Side-chain changes in a minibinder against a DUF3617 family protein

The target, a DUF3617 family protein from Pseudomonadota (possibly one domain of it): MTKWLLLSTAATVACVSAADLSGDPSGLWKSVPAIYKIHSGIVADRTAPTAKDRKLTVHIDGKAAKELFDSIGPDVPLTCGSEKGERERRRKGIYCAYDPQEVSAKSGPYLCWLGMNLITGEAETTISC

The starting design, an 80-residue minibinder: GQSEEEIIEEALEFAKKRFQFYKLMVEALGTVPEMLEKLRAALKRFFKSKGITENVEELIEKVMERFIREHKEELEELAQ

This is the structural model for those sequences.
């Protein structure tokens, strides 16, 4: 009579199958939609790079932006944002934002900008806020 | 409480900050008209957060008119 209870617990274990582990983040390459500029000054100025001022800015959205946002906590005071519920995170050369008004947007609510000085090879802030 | 001019000035400061965020996104998000529609929607949320419910559309238009006038050159450049 007690043999029937063992079958029930085995079915519960199957719910954590390999399908639930798809997208394991460790050690695997992931595709990311991104756009970039090579420029001088700050990225919003739309100025061409020069021999003495040459920077890369990469803009990332979607799942990759969320993963990056989650990886660089904690939240910092808003400098680009202005509304209740907005969140921002920063590291040298990295700026990420969460905008609750963009939850339904194609890009989703998470956005990141990565900046690098191409003369020095170092991470650098390339946004004005 | 506040006079209408004080409310408009606060809304203008809010719009300037919101615009800087949308300016980062113009080349990724779409067009200047789309950005301005997002700004109008943001102003509506701003006035709601202040408890302002009367003449909201009139206030939005006053702020938008001043904002567009004050940033005309930048908006034209972004639209290219």
């Amino acid at each position: 009579m007690t043999k029937w209870l063992l079958l029930s617990t085995a079915a519960t274990v199957a719910c954590v199958s390999a399908a639930d582990l798809s997208g394991d983040p460790s050690g695997l390459w992931k595709s990311v939609p991104a756009i970039y500029k090579i420029h001088s000054g700050i990225v919003a100025d739309r100025t061409a790079p020069t021999a003495k001022d040459r920077k890369l800015t990469v803009h990332i959205d979607g799942k990759a932006a969320k993963e990056l946002f989650d990886s660089i906590g904690p939240d910092v005071p808003l400098t680009c944002g202005s509304e209740k519920g907005e969140r921002e995170r920063r590291r040298k050369g990295i700026y990420c934002a969460y905008d609750p008004q963009e939850v339904s947007a194609k890009s989703g609510p998470y956005l990141c900008w990565l900046g690098m000085n191409l003369i020095t090879g170092e991470a650098e802030t390339t946004i004005s806020c | 409480g506040q006079s209408e001019e004080e409310i408009i000035e606060e809304a203008l400061e809010f719009a300037k900050k919101r615009f800087q965020f949308y300016k980062l996104m113009v080349e990724a998000l779409g067009t200047v008209p789309e950005m301005l529609e997002k700004l109008r929607a943001a102003l509506k949320r701003f006035f709601k957060s202040k408890g302002i419910t009367e003449n909201v559309e009139e206030l939005i238009e006053k702020v938008m008119e001043r904002f567009i006038r004050e940033h005309k050159e930048e908006l034209e450049e972004l639209a290219q």

The site on the target combined a strand surface, including Ile35, Lys37, His59, Ala97, Leu111 and Trp113, with several loops. These supplied the acidic Glu83, Glu86, Asp99 and Glu102, as well as Arg46 and Ile127. The binder laid its first helix across the site, with further contacts from its second and third helices. All structures and binding outcomes described here were computed from models of the complex, not measured. Each candidate was made from the best design so far, called the current lead, and compared with it.

The first candidate carried L24W/K38Y. In the binder's first helix, Leu24 had rested against the target's Trp113 and Ile127, while Lys38 in the second helix had formed a salt bridge with the target's Glu102. The pair ranked lower than the starting design and could not be placed reliably on the target. Tryptophan may have been too bulky, and tyrosine lacks lysine's charge, but the two effects could not be separated.

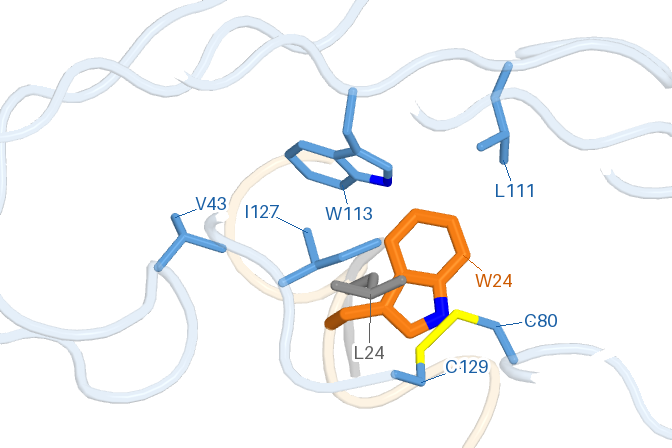
The L24W change, with the old side chain in gray, the new one in orange and target residues, including Leu111, Trp113 and Ile127, in blue. Here and below, any dashes link polar atoms that lie close in one sampled model; only those that persist from model to model count as bonds in the text.

A42H changed a second-helix alanine that had only grazed the target's Glu83. The modelled interaction got weaker. No dependable arrangement of the complex emerged, so it remained an inference that the histidine ring needed more room than this spot offered.

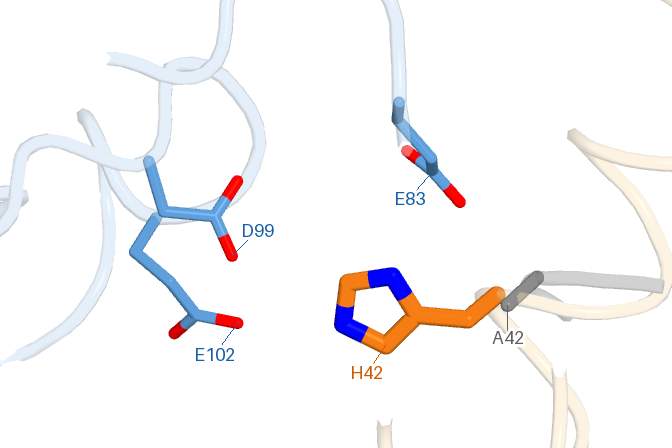
A42H beside the target's Glu83, Asp99 and Glu102.

R18E replaced a first-helix arginine that had made salt bridges to the target's Glu83, Glu86 and Asp99. The change was predicted to be deleterious, and the binder's position became uncertain. A glutamate facing this acidic cluster would probably turn attraction into repulsion.

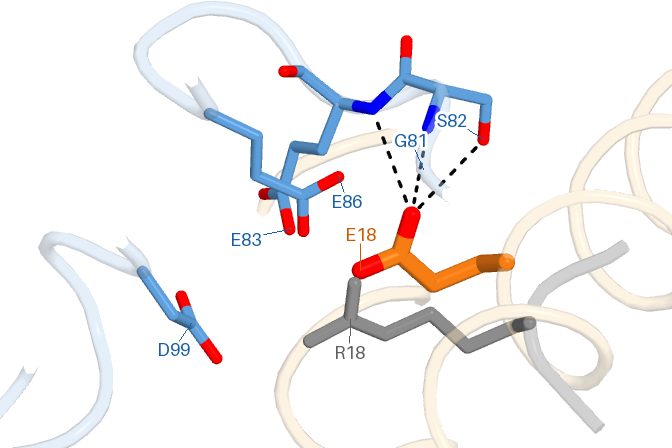
R18E with the target's Glu83, Glu86 and Asp99.

Next came R45L, in the second helix, where Arg45 had paired with the target's Glu83 and leaned on Gln101. This candidate was expected to be a weaker binder than the current lead. Its contacts could not be read with confidence, but leucine cannot form a salt bridge, which plausibly accounted for the loss.

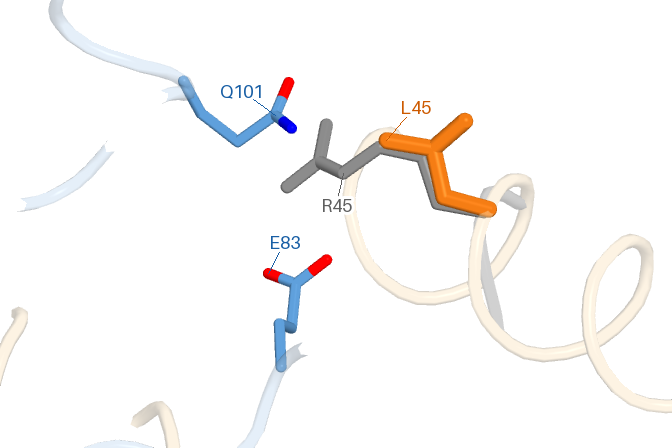
R45L laid onto the earlier design's pose, near the target's Glu83 and Gln101.

In the third helix, E77I altered a residue whose backbone had hydrogen-bonded to the target's Arg46. The change was predicted to be neutral and was not carried forward. Ile77 kept the same bond, probably because a main-chain contact depends little on the side chain attached.

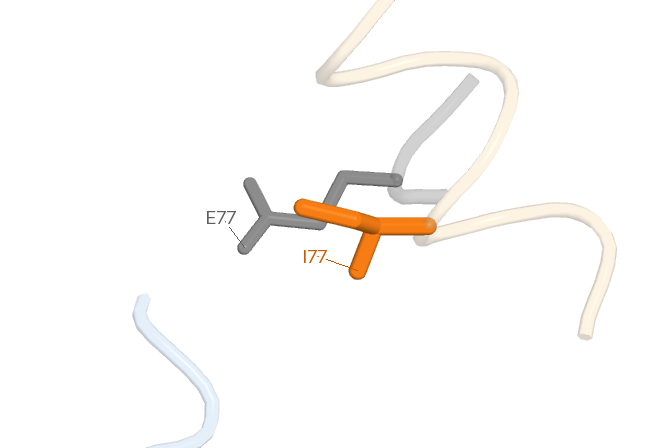
E77I, with no target residue close enough to be drawn.

K38R exchanged the binder lysine that had paired with the target's Glu102. It was predicted to be tolerated, ranking about level with the current lead, which stayed in place. Arg38 formed the same salt bridge, suggesting that either positive side chain could serve here.

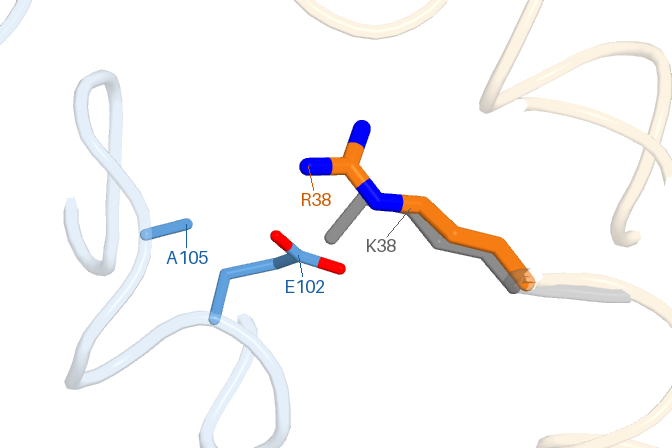
K38R near the target's Glu102 and Ala105.

R45Q put glutamine in place of the binder arginine that had met the target's Glu83 and Gln101. The modelled interaction got far weaker, and no trustworthy pose was obtained. Glutamine can donate hydrogen bonds but carries no charge, so polarity alone seemed insufficient at this position.

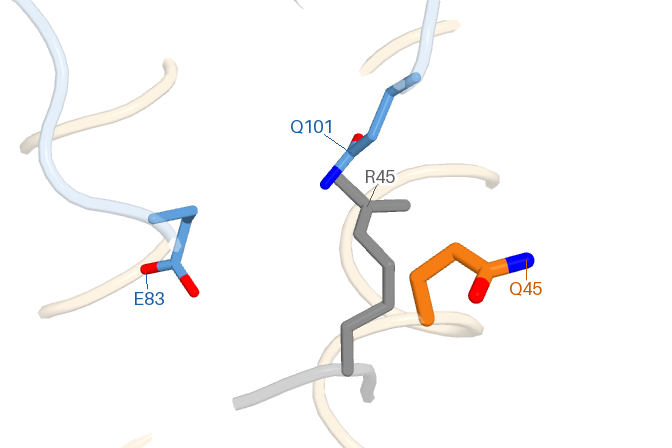
R45Q with the target's Glu83 and Gln101.

With R45T, threonine took over the same second-helix position facing the target's Glu83 and Gln101. This candidate ranked lower, and its placement was unresolved. Threonine is short and uncharged, so it presumably could neither reach the glutamate nor balance its charge.

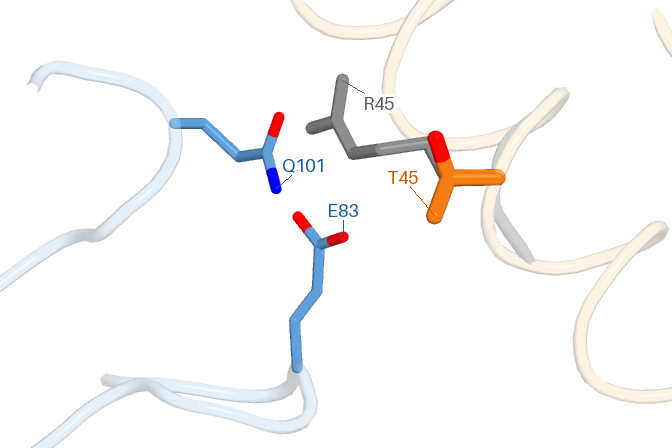
R45T superimposed on the earlier design's pose, beside the target's Glu83 and Gln101.

L24V/M25V changed neighbors in the first helix. Leu24 had contacted the target's Trp113 and Ile127, and Met25 had lain against its Leu111. Together the changes were predicted to be damaging, leaving no reliable picture of the interface. Valine is shorter than either residue and less comfortable in a helix, so looser packing was a reasonable guess, though neither change could be blamed individually.

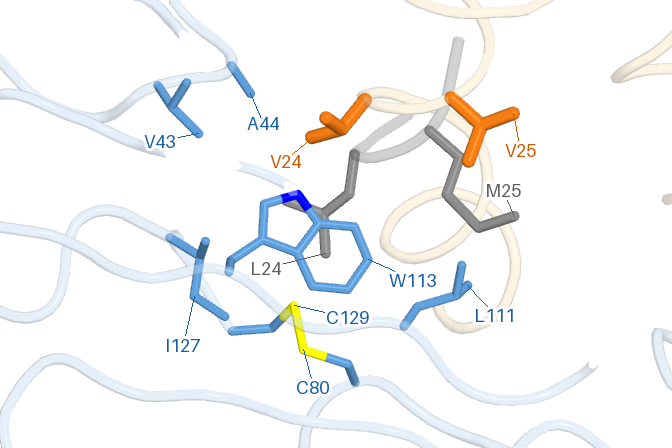
L24V/M25V laid onto the earlier design's pose, with the target's Leu111, Trp113 and Ile127.

Q20E/R45A involved both the first and second helices. The binder's Gln20 had just brushed the target's Ser128, whereas Arg45 had engaged Glu83 and Gln101. The result was expected to be a much weaker binder, and its contacts could not be assigned. Losing the arginine fitted the earlier results at position 45, but the added negative charge at position 20 might also have contributed.

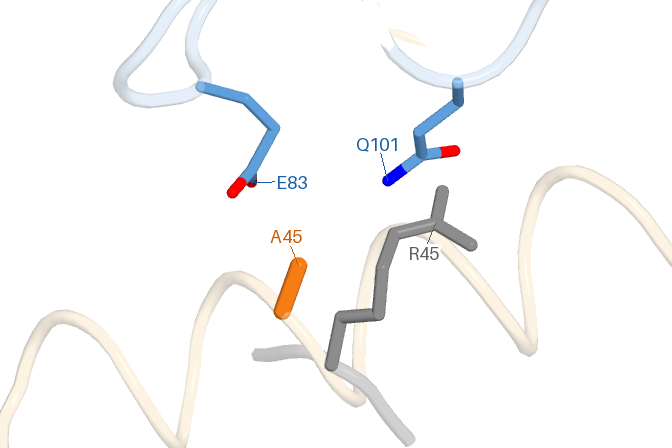
R45A near the target's Glu83 and Gln101.

A42L placed leucine where the binder's alanine had made marginal contact with the target's Glu83. It ranked far lower than the current lead, with no convincing bound arrangement. Histidine and leucine differ in chemistry but are both larger than alanine, so crowding was the simplest inference covering both.

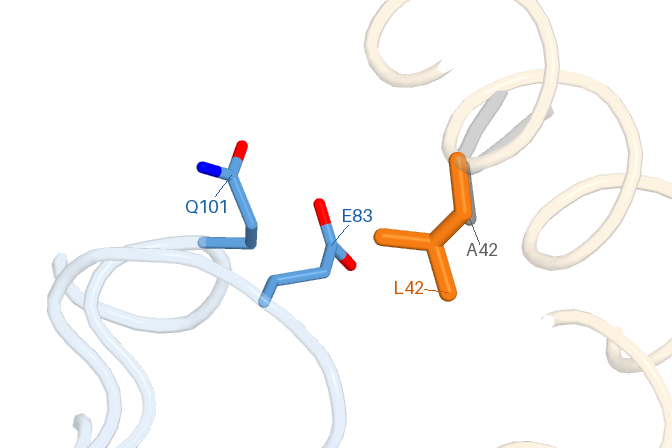
A42L superimposed on the earlier design's pose, next to the target's Glu83 and Gln101.

R18K substituted lysine for the first-helix arginine that had bridged to the target's Glu83, Glu86 and Asp99. The change was predicted to be beneficial, and this candidate became the current lead. Lys18 kept the salt bridges to Glu83 and Glu86, gave up the one to Asp99, and settled against Glu83. Its slimmer charged tip may have fitted the loop better, a reminder that more salt bridges need not mean a better interface.

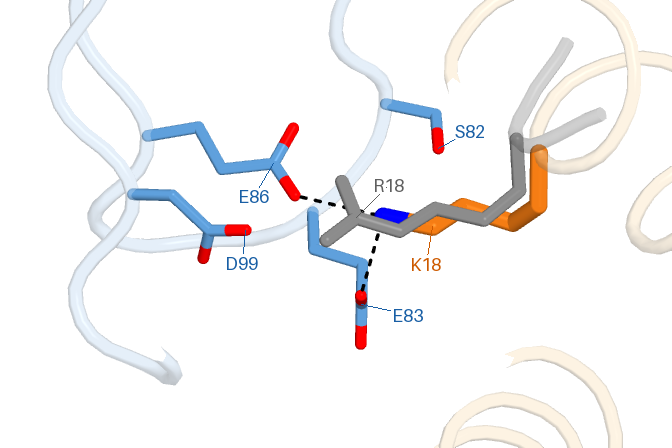
R18K among the target's Ser82, Glu83, Glu86 and Asp99.

On that background, R45S put serine where the binder's arginine had reached the target's Glu83 and Gln101. It was predicted to be strongly deleterious, and the binder had no well-defined position. Like the other replacements here, serine lacks arginine's length and charge, and Lys18 apparently could not compensate.

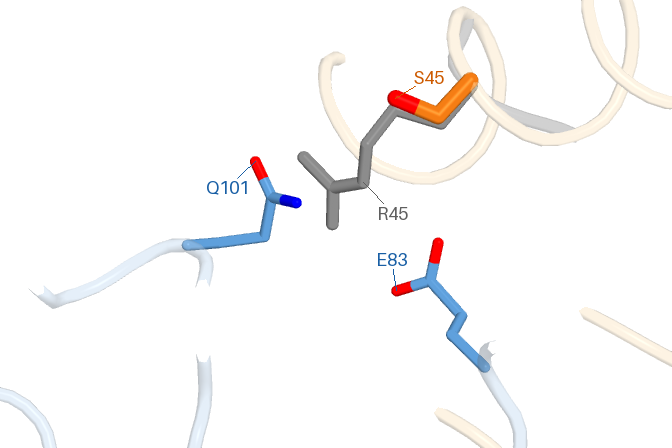
R45S laid onto the earlier design's pose, with the target's Glu83 and Gln101.

K18S changed the binder lysine that had lain along the target's Glu83 and paired with both Glu83 and Glu86. The modelled interaction got weaker, so lysine stayed. Ser18 only skimmed the target's Ser82. Elsewhere, the binder's Phe21 gained contact with the target's Gly81 and Glu86, and Leu24 with its Cys80, but this packing seemingly did not repay the lost salt bridges. Taken together, the variants at position 18 pointed to a need for positive charge.

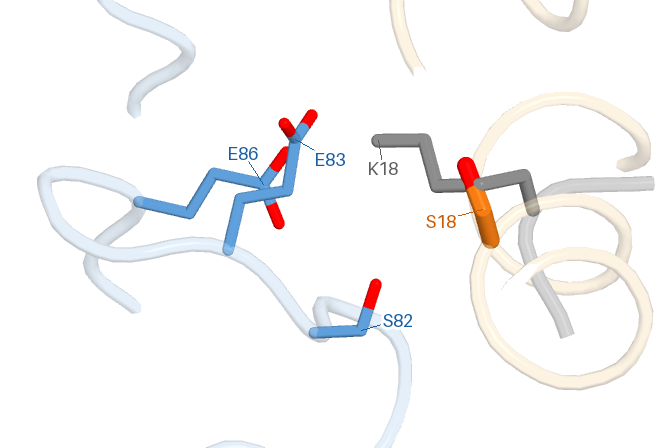
K18S beside the target's Ser82, Glu83 and Glu86.

E27D shortened a first-helix side chain that had formed salt bridges with the target's Lys37 and Arg46. This candidate was expected to be a stronger binder and became the current lead, now carrying R18K/E27D. Asp27 retained both partners, and the backbone of the binder's Leu78 gained a hydrogen bond to the target's Arg46. The shorter acid may have held that arginine in a better position to meet the third helix.

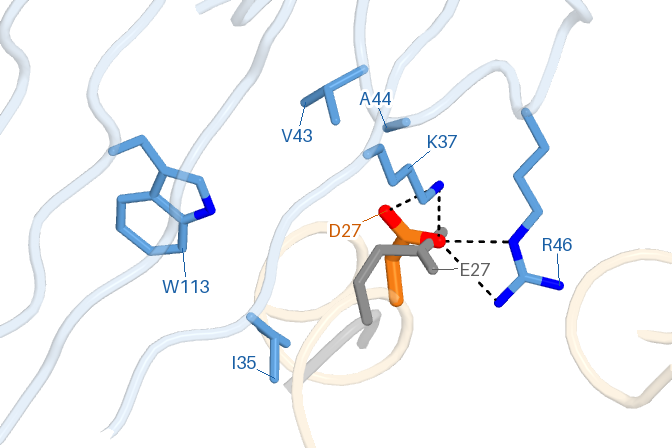
E27D with the target's Lys37, Ala44 and Arg46.

K17R/L78V combined changes in the first and third helices. Lys17 had rested on the target's Ser82, and Leu78 had bonded through its backbone to the target's Arg46. The pair ranked lower and was dropped. Arg17 kept the Ser82 contact and added a hydrogen bond to the backbone of the target's Gly81, while Val78 preserved the bond to Arg46. However, the binder's Phe21 lost contact with the target's Leu111. That loss may have outweighed the new bond, though it could not be traced to either change alone.

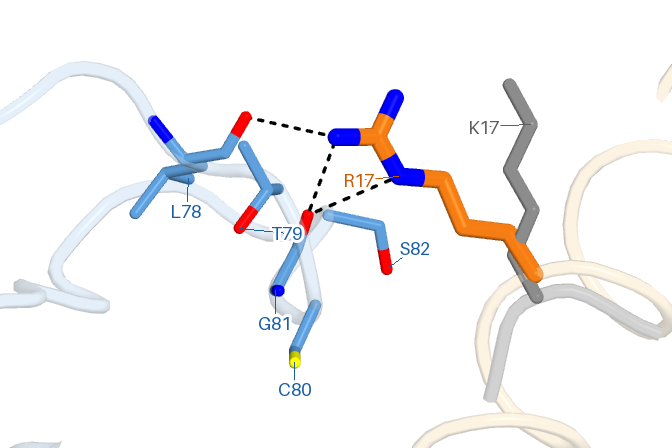
K17R alongside the target's Thr79, Cys80, Gly81 and Ser82.

M25Q/L29T altered two residues a turn apart in the first helix. Met25 had sat against the target's Leu111, and Leu29 against its His59. The modelled interaction got far stronger, and both changes were kept. Gln25 still lay on Leu111, while Thr29 only lightly touched the target's Ile35 and His59. New hydrogen bonds appeared elsewhere, from the binder's Gln20 to the backbone of the target's Thr79 and from the binder's Arg45 to the target's Gln101. The helix may have settled slightly differently, allowing those bonds to form, but neither change was tested alone, and the local contacts did not explain so large a gain.

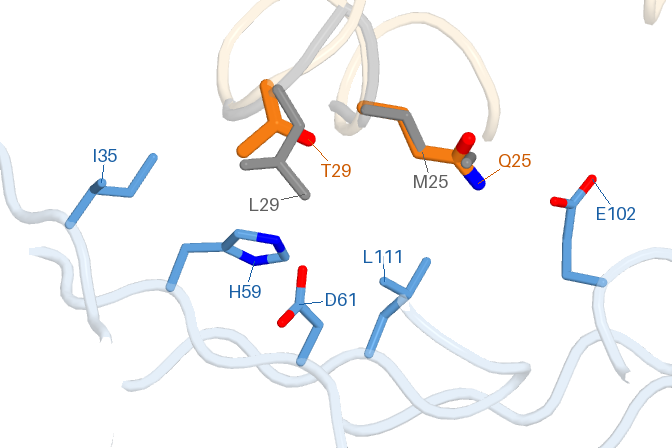
M25Q/L29T with the target's Ile35, His59 and Leu111.

The best design of the series carried R18K/M25Q/E27D/L29T. It ranked far higher than the starting design, and its interface was predicted with confidence.

Its sequence: GQSEEEIIEEALEFAKKKFQFYKLQVDATGTVPEMLEKLRAALKRFFKSKGITENVEELIEKVMERFIREHKEELEELAQ

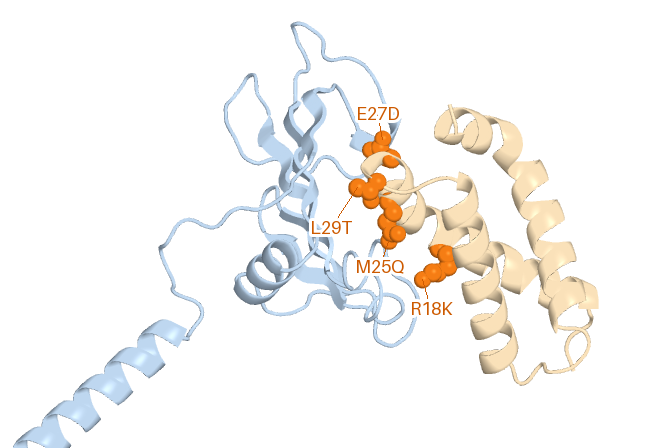
The whole final complex, with the target in pale blue, the binder in pale orange and the side chains that differ from the start as orange spheres.

Overall, the predictions favored a binder that presented positive charges to the target's acidic loops. At binder position 18, facing Glu83 and Glu86, lysine was preferred to arginine, while serine and glutamate were disfavored. At position 45, facing Glu83 and Gln101, every candidate that lost the arginine ranked lower. Position 38 accepted lysine or arginine opposite Glu102. The target's basic Lys37 and Arg46 were matched by an acid at position 27, where aspartate ranked above glutamate.

The best model also packed the binder's Phe21 against the target's Cys80, Ala97 and Leu111, Leu24 against Trp113 and Ile127, Ala28 against His59, and Phe14 against Glu83, although none of these binder positions was varied alone. At positions 25 and 29, glutamine and threonine were favored as a pair over methionine and leucine. Positions 77 and 78 held the target's Arg46 through their backbones, and position 77 tolerated a very different side chain. The predictions argued against removing the positive charge at 18 or 45, against enlarging Ala42 and, more tentatively because the evidence came from paired changes, against making Leu24 either bulkier or smaller.